Side-chain swaps in a nanobody against a bacterial OmpA family protein

The starting design is a nanobody modelled against a bacterial OmpA family protein, where it lies across a helix, the neighbouring strands and a loop. Every structure and every verdict on binding here comes from computation, not experiment.

Target sequence: MPTPNLTSETPESVTPAGPPPPARVEDTPVRESEVITEDGISTRDLEDLNRNSPLQPVFYGLDSSELDETGRAIVTSNAQVLKKYPGWAITVEGHCDERGTAEYNLALGELRAIAVKNYLVSLGIAPARILTVSYGKEFPFDSGHHDAAWAKNRRAHFVITSK

Starting nanobody: EVQLVESGGGVVQPGGSLRLSCAASGFSINQISLYWYRQAAGIERELIASIPLNGYARYVDSVKGRFTISRDNSENTMYLQMNSLRAEDTGLYYCASLVETTTDGGLKLKAYWGQGTLVTVSS

Co-folded model of the target and the binder:
């Protein structure tokens, strides 16, 4: 069967738009429609911002949810961005490579996301700004079946979910 | 005790609709992400939809535009609205969640699955 392709969509059901909002387009036709001249990051819509995100992913070793020195440096850098934009809320997505059961990887992905959240909180980011979700092995960043692909899939990925 | 109970499965003709429910007990769904999986005969179960706490739903391509995941925190229940059903949607549908279990040694997470509700799409 074809590989699933998870598309990012705007939140449904909770907006004031009434009945379920339409599933959304991730290919935004942004044309510099904002005439506001603040820094470019603060005025961009979420889809555009996430396409070229200032928040970098954190990578993990096999079967590990432990932040190493490189991971902690990345989270520290992301924390600085979050302090610069205090109105942002984020979701940290936990991801795994394909090896192991769906059940095992769902839990491992969440532990990876929680490790990032806990470190961000220790750096002064309010917990209410940080949500976690696990996608286990279900949405690979690289669908290859080799070490280089698996390394890309073992990550915590940052999504800006409100400004 | 943590439980997830799916309901709403049944037999439907191609092009038809079904709405699945996932009632949770023993924990509150308003603080965690929720998932729908399906399992066709002889295949490993696959994730088809997710809804994190912030309400951003995510779908696999095969169901995008036809299925809608939602939650009702006041009823502690998640839903999957399935429209334009196809024969390949036949399978056992599970809801899933990760629930924190605390032990003396620290934080642990456990994946909980319902028993599944069967959806059969046949003419």
């Amino acid at each position: 069967m074809p590989t699933p392709n998870l598309t990012s969509e705007t939140p449904e059901s909770v907006t004031p738009a009434g009945p379920p909002p339409p599933a959304r387009v991730e290919d935004t036709p942004v044309r510099e429609s904002e005439v506001i001249t603040e820094d470019g990051i603060s005025t961009r819509d979420l889809e555009d911002l996430n396409r070229n995100s200032p928040l970098q992913p954190v990578f993990y070793g096999l079967d590990s949810s432990e932040l190493d020195e490189t991971g902690r440096a990345i989270v520290t850098s992301n924390a600085q961005v979050l302090k610069k934009y205090p109105g942002w809320a984020i979701t940290v997505e936990g991801h795994c490579d394909e090896r192991g059961t769906a059940e095992y990887n769902l839990a491992l992905g969440e532990l990876r996301a929680i490790a990032v959240k806990n470190y961000l909180v220790s750096l002064g980011i309010a917990p209410a700004r940080i949500l976690t979700v696990s996608y286990g092995k279900e949405f690979p960043f690289d669908s290859g079946h080799h070490d280089a692909a698996w390394a890309k899939n073992r990550r915590a990925h940052f999504v800006i979910t409100s400004k | 005790e943590v439980q997830l109970v799916e309901s709403g499965g049944g037999v439907v003709q191609p092009g038809g609709s079904l709405r699945l429910s996932c009632a949770a007990s023993g924990f509150s769904i308003n603080q965690i992400s929720l998932y729908w999986y399906r399992q066709a005969a002889g295949i490993e179960r696959e994730l088809i939809a997710s809804i994190p706490l912030n309400g951003y739903a995510r779908y696999v391509d095969s169901v995008k535009g036809r299925f809608t995941i939602s939650r009702d925190n006041s009823e502690n229940t998640m839903y999957l609205q399935m429209n334009s059903l196809r024969a390949e949607d036949t399978g056992l549908y599970y809801c899933a969640s990760l629930v924190e279990t605390t032990t003396d040694g620290g934080l642990k997470l456990k994946a909980y699955w319902g028993q599944g509700t069967l959806v059969t799409v046949s003419s």

Numbering is sequential along each chain and follows no antibody scheme. In CDR1, Ser33 and Tyr35 hydrogen-bond to the backbone of target Thr132 and Ser134. CDR2 covers target Leu131, Val133 and Thr161, and its Arg58 forms a salt bridge with target Glu93. CDR3 leucines rest on the helix, while framework residues reach the target loop at Lys137, Glu138 and Phe139. Each candidate is made from, and compared with, the best design so far, called the template. All swaps are in the binder.

Leu98Trp replaces a CDR3 leucine that sits against Leu106, Ala107 and Glu110 of the target helix. The candidate scores far below the template and is dropped. No reliable pose emerges, perhaps because the indole ring is too large for the space beside the helix.

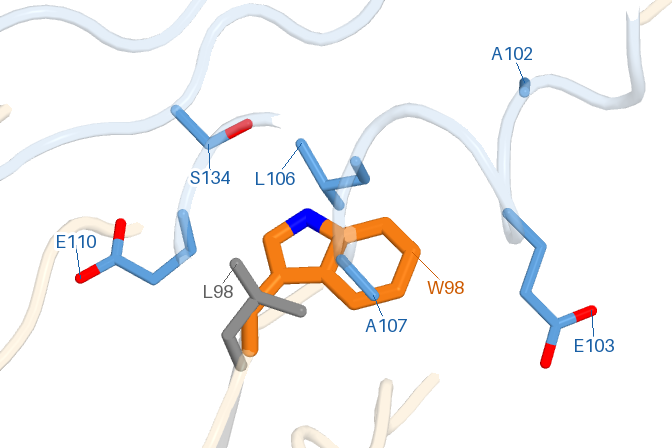
Leu98Trp is laid onto the earlier pose near target Leu106, Ala107 and Glu110, with the old side chain gray, the new one orange and target residues blue. In every panel, a dashed line is a polar contact in that particular model; some don't hold up in repeat predictions, and the text doesn't count them.

Tyr56Arg changes a CDR2 residue that touches target Thr161 and hydrogen-bonds to its backbone. The swap is predicted to be beneficial and enters the template. Arginine keeps both interactions, while the pose moves and binder Pro52 loosens from target Val133. An aromatic ring seems unnecessary here, though the contacts do not explain the gain.

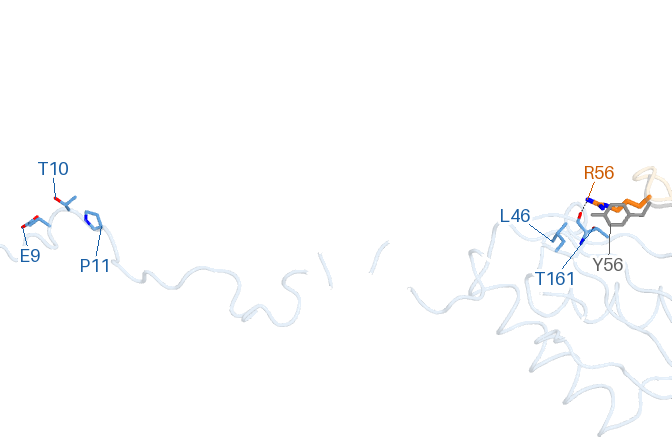
Tyr56Arg is shown with target Glu9, Pro11 and Thr161.

Pro52Leu alters the CDR2 proline that now only grazes target Val133. It scores about level with the template, so proline stays. In a shifted pose, leucine reaches target Thr91, Leu131 and Val133. The extra packing may be offset by the loss of proline's rigidity.

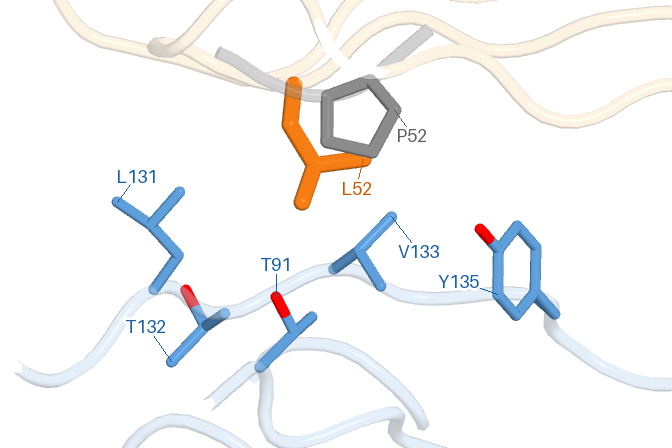
Pro52Leu is shown with target Thr91, Leu131 and Val133.

Asn54Phe puts an aromatic ring where a CDR2 asparagine lies against target Leu131. This is predicted to be strongly deleterious, and asparagine is retained. The binder cannot be placed with confidence. Although Leu131 is hydrophobic, the position may not accommodate so large a side chain.

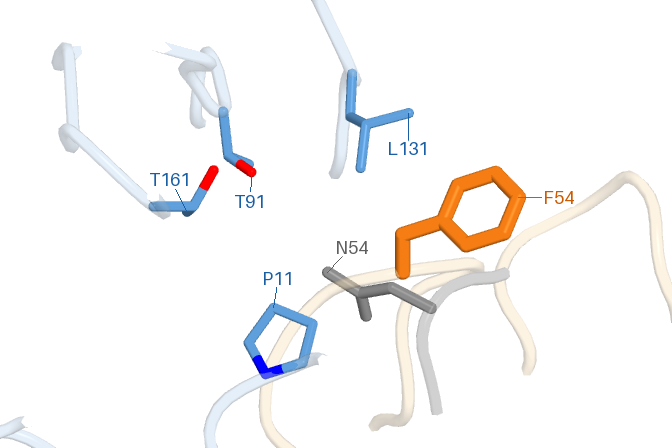
Asn54Phe appears with target Thr91, Leu131 and Thr161.

Ser33Thr adds a methyl group to a CDR1 serine that, in the current pose, only brushes target Thr132 and Val133. The candidate scores above the template and replaces it. The pose adjusts, and threonine packs against target Val133 while binder Tyr35 loses that contact. The methyl probably gives the valine a better nonpolar partner without sacrificing the hydroxyl.

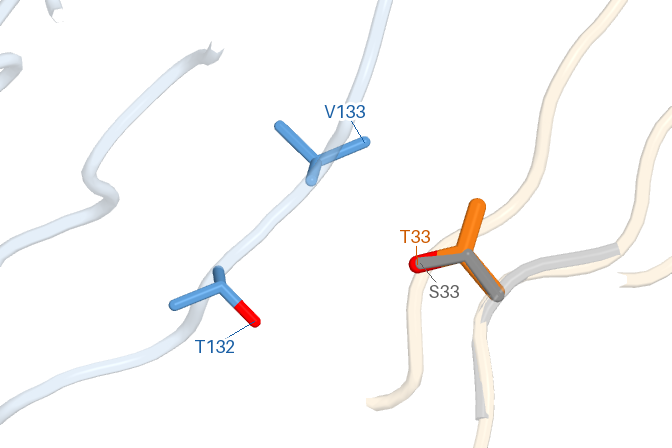
Ser33Thr is shown with target Thr132 and Val133, the old binder laid onto the new pose.

Gln31Glu introduces a negative charge at a CDR1 position in faint contact with target Pro20. The predicted effect is neutral, and the swap is left out. After a change in pose, glutamate has no consistent target partner, which may be why its charge matters little.

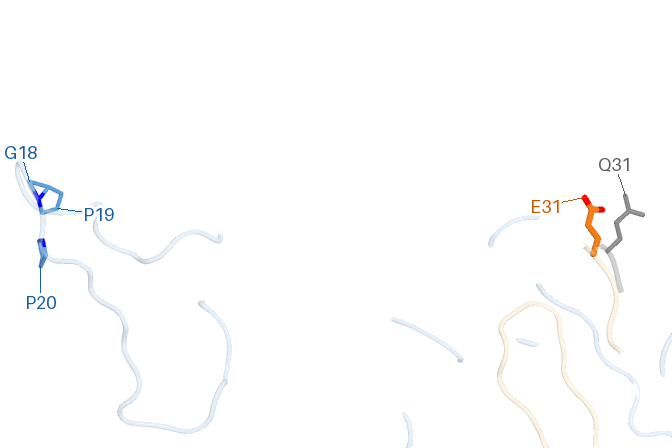
Gln31Glu appears with target Gly18, Pro19 and Pro20.

Tyr35Ile and Lys108Asn come together. The tyrosine packs against target Leu106 and Ser134 and hydrogen-bonds to the Ser134 backbone, whereas the CDR3 lysine has no lasting target contact. The pair scores far below the template, and neither is kept. No dependable pose is found. Losing the tyrosine's ring and hydroxyl is the likelier cause, but the swaps are not tested separately.

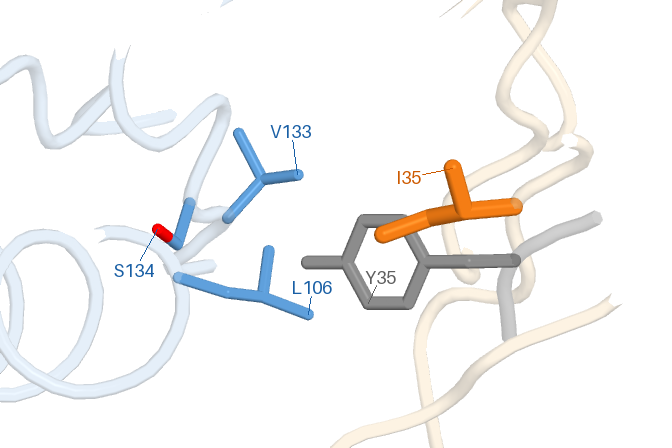
Tyr35Ile is shown with target Leu106, Val133 and Ser134.

Asn54Thr is paired with Gly106Pro. In this template the asparagine touches target Leu131 and shares a main-chain hydrogen bond with target Val25, while the CDR3 glycine has no regular partner. The combination is predicted to be deleterious and is discarded. Threonine only skims Leu131, and as the pose moves, binder Pro52 gains contact with Leu131 while binder Arg56 loses its hold on target Thr161. Either threonine's branching or proline's backbone restriction could be responsible.

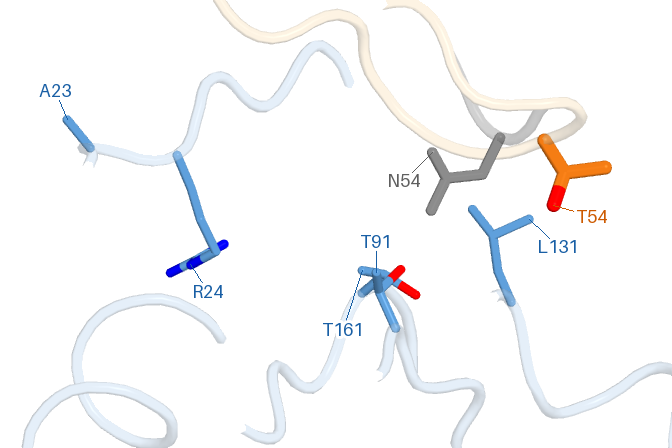
Asn54Thr appears with target Arg24, Leu131 and Thr161.

Glu100Tyr replaces a CDR3 glutamate that lightly touches target Pro16 and Gly18. The candidate scores about the same as the template, which stands. With the pose shifted, tyrosine merely grazes target Ile114, apparently burying too little of its ring to help.

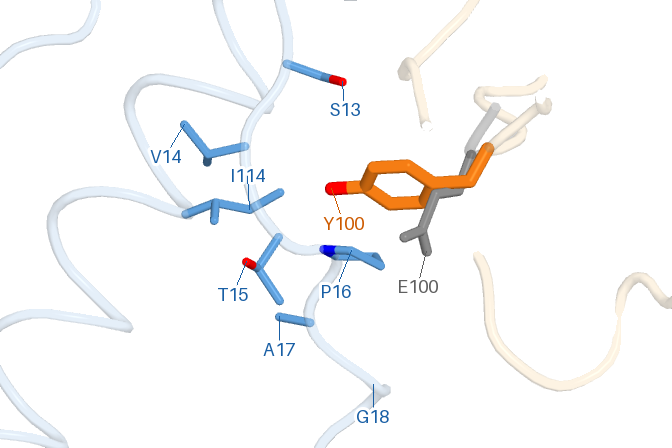
Glu100Tyr is shown with target Pro16, Gly18 and Ile114.

Asn54Asp turns the amide beside target Leu131 and Val25 into a carboxylate of nearly the same shape. It is predicted to be neutral and is not adopted. The pose changes, and aspartate keeps the Leu131 packing without the Val25 bond. This suggests that shape counts for more than charge here.

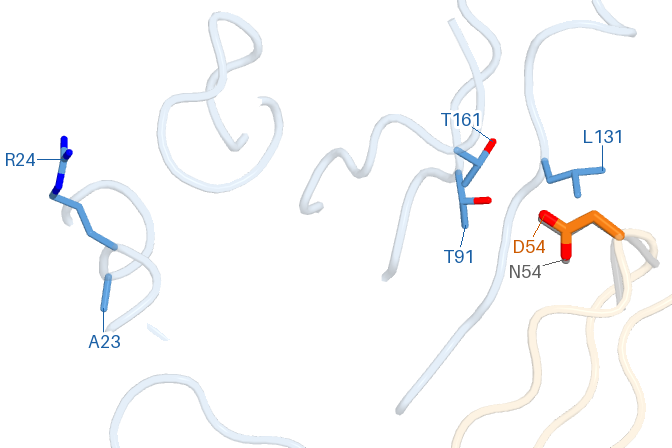
Asn54Asp is shown with target Arg24, Leu131 and Thr161.

Gly105Ala and Leu107Ile both alter CDR3, where the glycine has no stable contact and the leucine rests on target Thr15 and Pro16. Together they score on a par with the template, and both are set aside. Neither new residue holds the target steadily, but binder Leu109 picks up target Ile114 in the altered pose, so losses and gains may cancel.

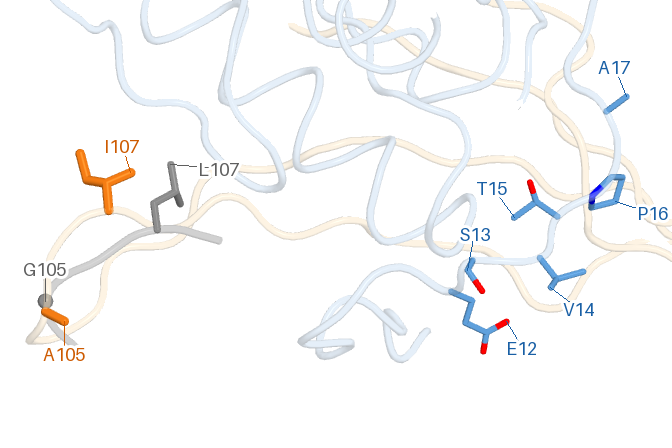
Leu107Ile and Gly105Ala appear with target Val14, Thr15 and Pro16.

Asn54Gln adds a methylene to the residue that contacts target Leu131 and Val25. The candidate scores far below the template and is rejected. Glutamine still meets Leu131, but the pose moves and binder Arg56 loses both its packing and its hydrogen bond with target Thr161. The longer side chain may push CDR2 out of position, which would fit the outcomes with phenylalanine and aspartate.

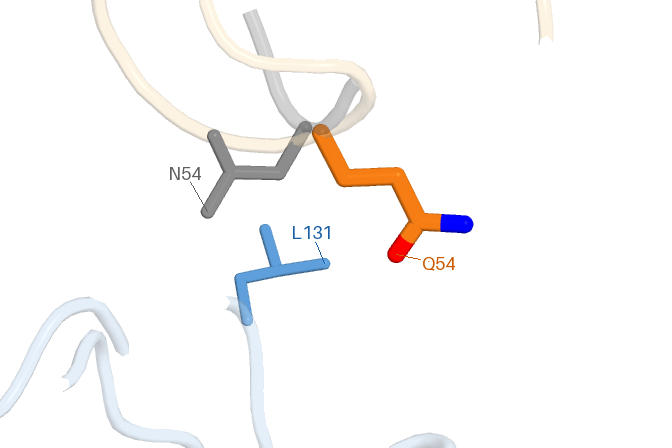
Asn54Gln is shown with target Leu131, the old binder laid onto the new pose.

Leu98Pro is combined with Lys108Glu. The leucine lies on target Leu106, Ala107 and Glu110, and the lysine still lacks a steady partner. This pair is predicted to be beneficial, and both swaps join the template. Proline keeps Leu106 and Glu110, while the new glutamate makes no persistent contact. As the binder resettles, its Thr33 hydrogen-bonds to the target Thr132 backbone, its Tyr35 regains target Val133, and its Ala111 meets target Leu106. A compact proline may allow a closer fit, but the charge reversal could also contribute.

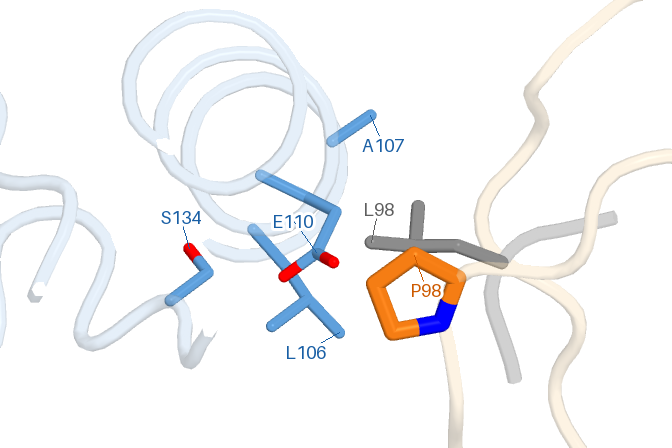
Leu98Pro appears with target Leu106, Ala107 and Glu110.

Gly55Arg places a long, charged side chain on a CDR2 glycine with no sustained target contact. The swap is predicted to be strongly deleterious, so glycine remains. The complex has no trustworthy pose. The loop may need backbone angles that glycine adopts easily, or may lack room for arginine.

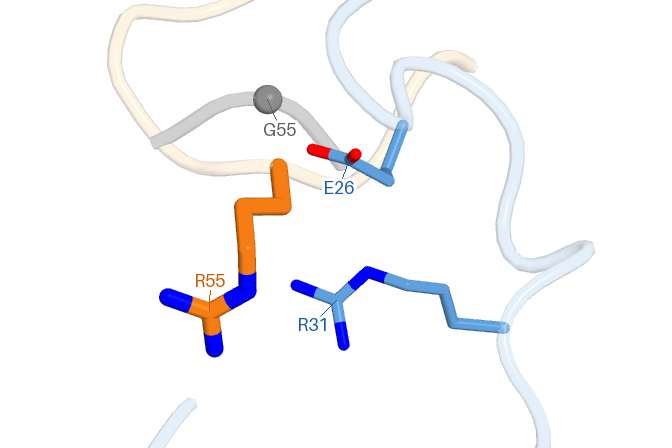
Gly55Arg is laid onto the earlier pose with target Glu26 and Arg31.

Ile32Tyr changes a CDR1 residue that makes no regular contact with the target. The candidate scores above the template and takes its place. Tyrosine has no steady target partner either, so the contacts leave the gain unexplained. An effect on the loop's own conformation is possible.

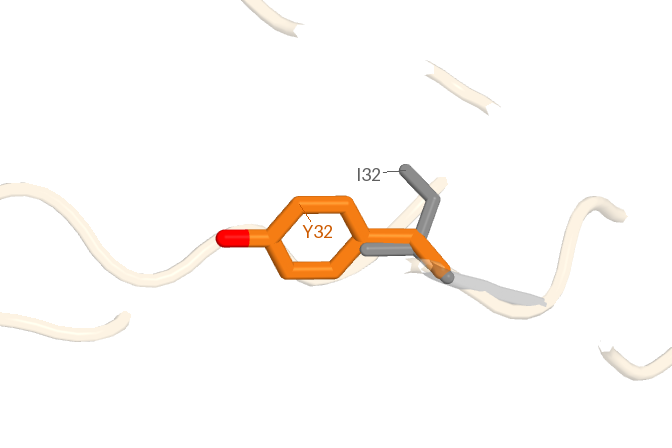
Ile32Tyr is shown with no target residue close enough to be drawn.

Leu53Pro replaces a CDR2 leucine that leans on target Leu131. It is predicted to be neutral, and leucine is kept. Proline maintains the contact in a shifted pose, suggesting that either nonpolar side chain can serve.

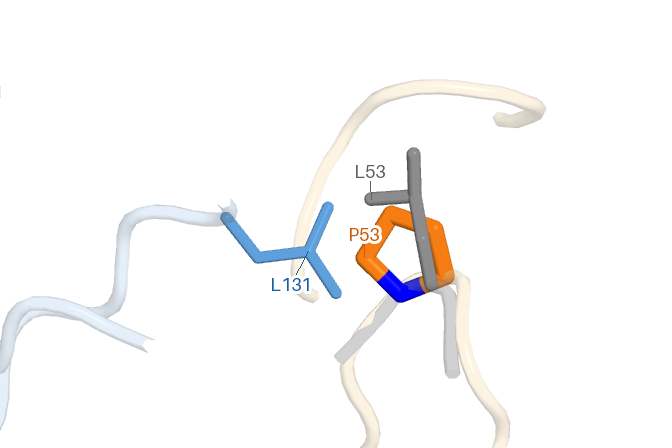
Leu53Pro appears with target Leu131.

Ser50Ala removes the hydroxyl from a CDR2 serine that hydrogen-bonds to target Tyr135. The candidate scores roughly even with the template and is not carried forward. The pose moves, and alanine scarcely reaches Tyr135. The bond may add little because water can satisfy the same groups.

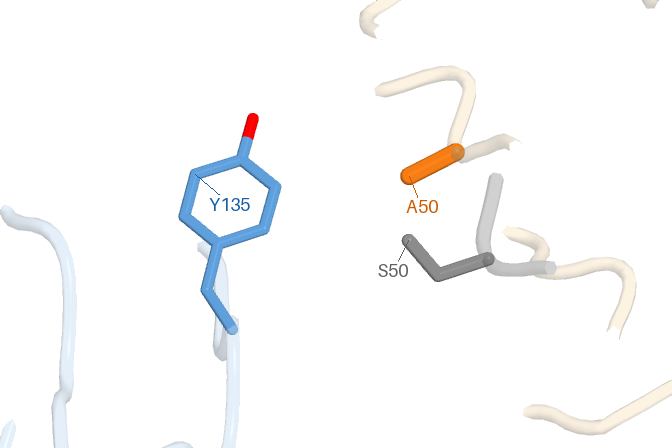
Ser50Ala is shown with target Tyr135.

The best design overall carries Ile32Tyr, Ser33Thr, Tyr56Arg, Leu98Pro and Lys108Glu. It scores far above the starting design, and its interface is predicted with confidence.

Final nanobody: EVQLVESGGGVVQPGGSLRLSCAASGFSINQYTLYWYRQAAGIERELIASIPLNGRARYVDSVKGRFTISRDNSENTMYLQMNSLRAEDTGLYYCASPVETTTDGGLELKAYWGQGTLVTVSS

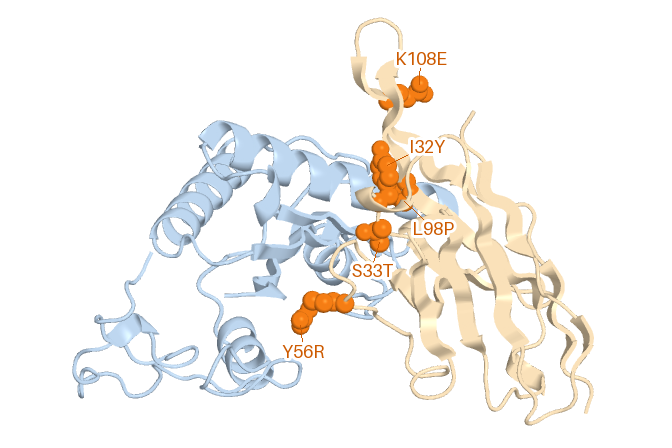
The whole final complex has the target in pale blue, the binder in pale orange and the side chains that differ from the start as orange spheres.

Along the target strands, the predictions favor a binder that combines packing with hydrogen bonds to the backbone. In CDR1 this means a small, branched hydroxyl residue, Thr33, at target Thr132 and Val133, and an aromatic hydrogen-bond donor, Tyr35, at target Leu106 and Ser134. Tyrosine is also preferred over isoleucine at binder position 32, apparently indirectly. In CDR2, they favor a nonpolar residue at 53 and a short asparagine or aspartate at 54 against target Leu131, followed by Gly55 and by Arg56 beside target Thr161.

At the target helix, the favored design has a compact Pro98, tested only together with Glu108, and nonpolar packing from binder Leu109, Ala111 and Trp113. Binder Leu47, Arg58 and Val60 cover the aromatic patch formed by target Tyr135 and Phe139. Modelled salt bridges join binder Glu44, Arg45 and Arg58 to target Lys137, Glu103 and Glu93 respectively, although no swap tests them.

The predictions argue against a bulky ring at binder position 98, longer side chains at 54, arginine at 55 and, with less certainty, giving up Tyr35. Added contact alone does not ensure a predicted gain, and a residue with no steady target contact can still matter.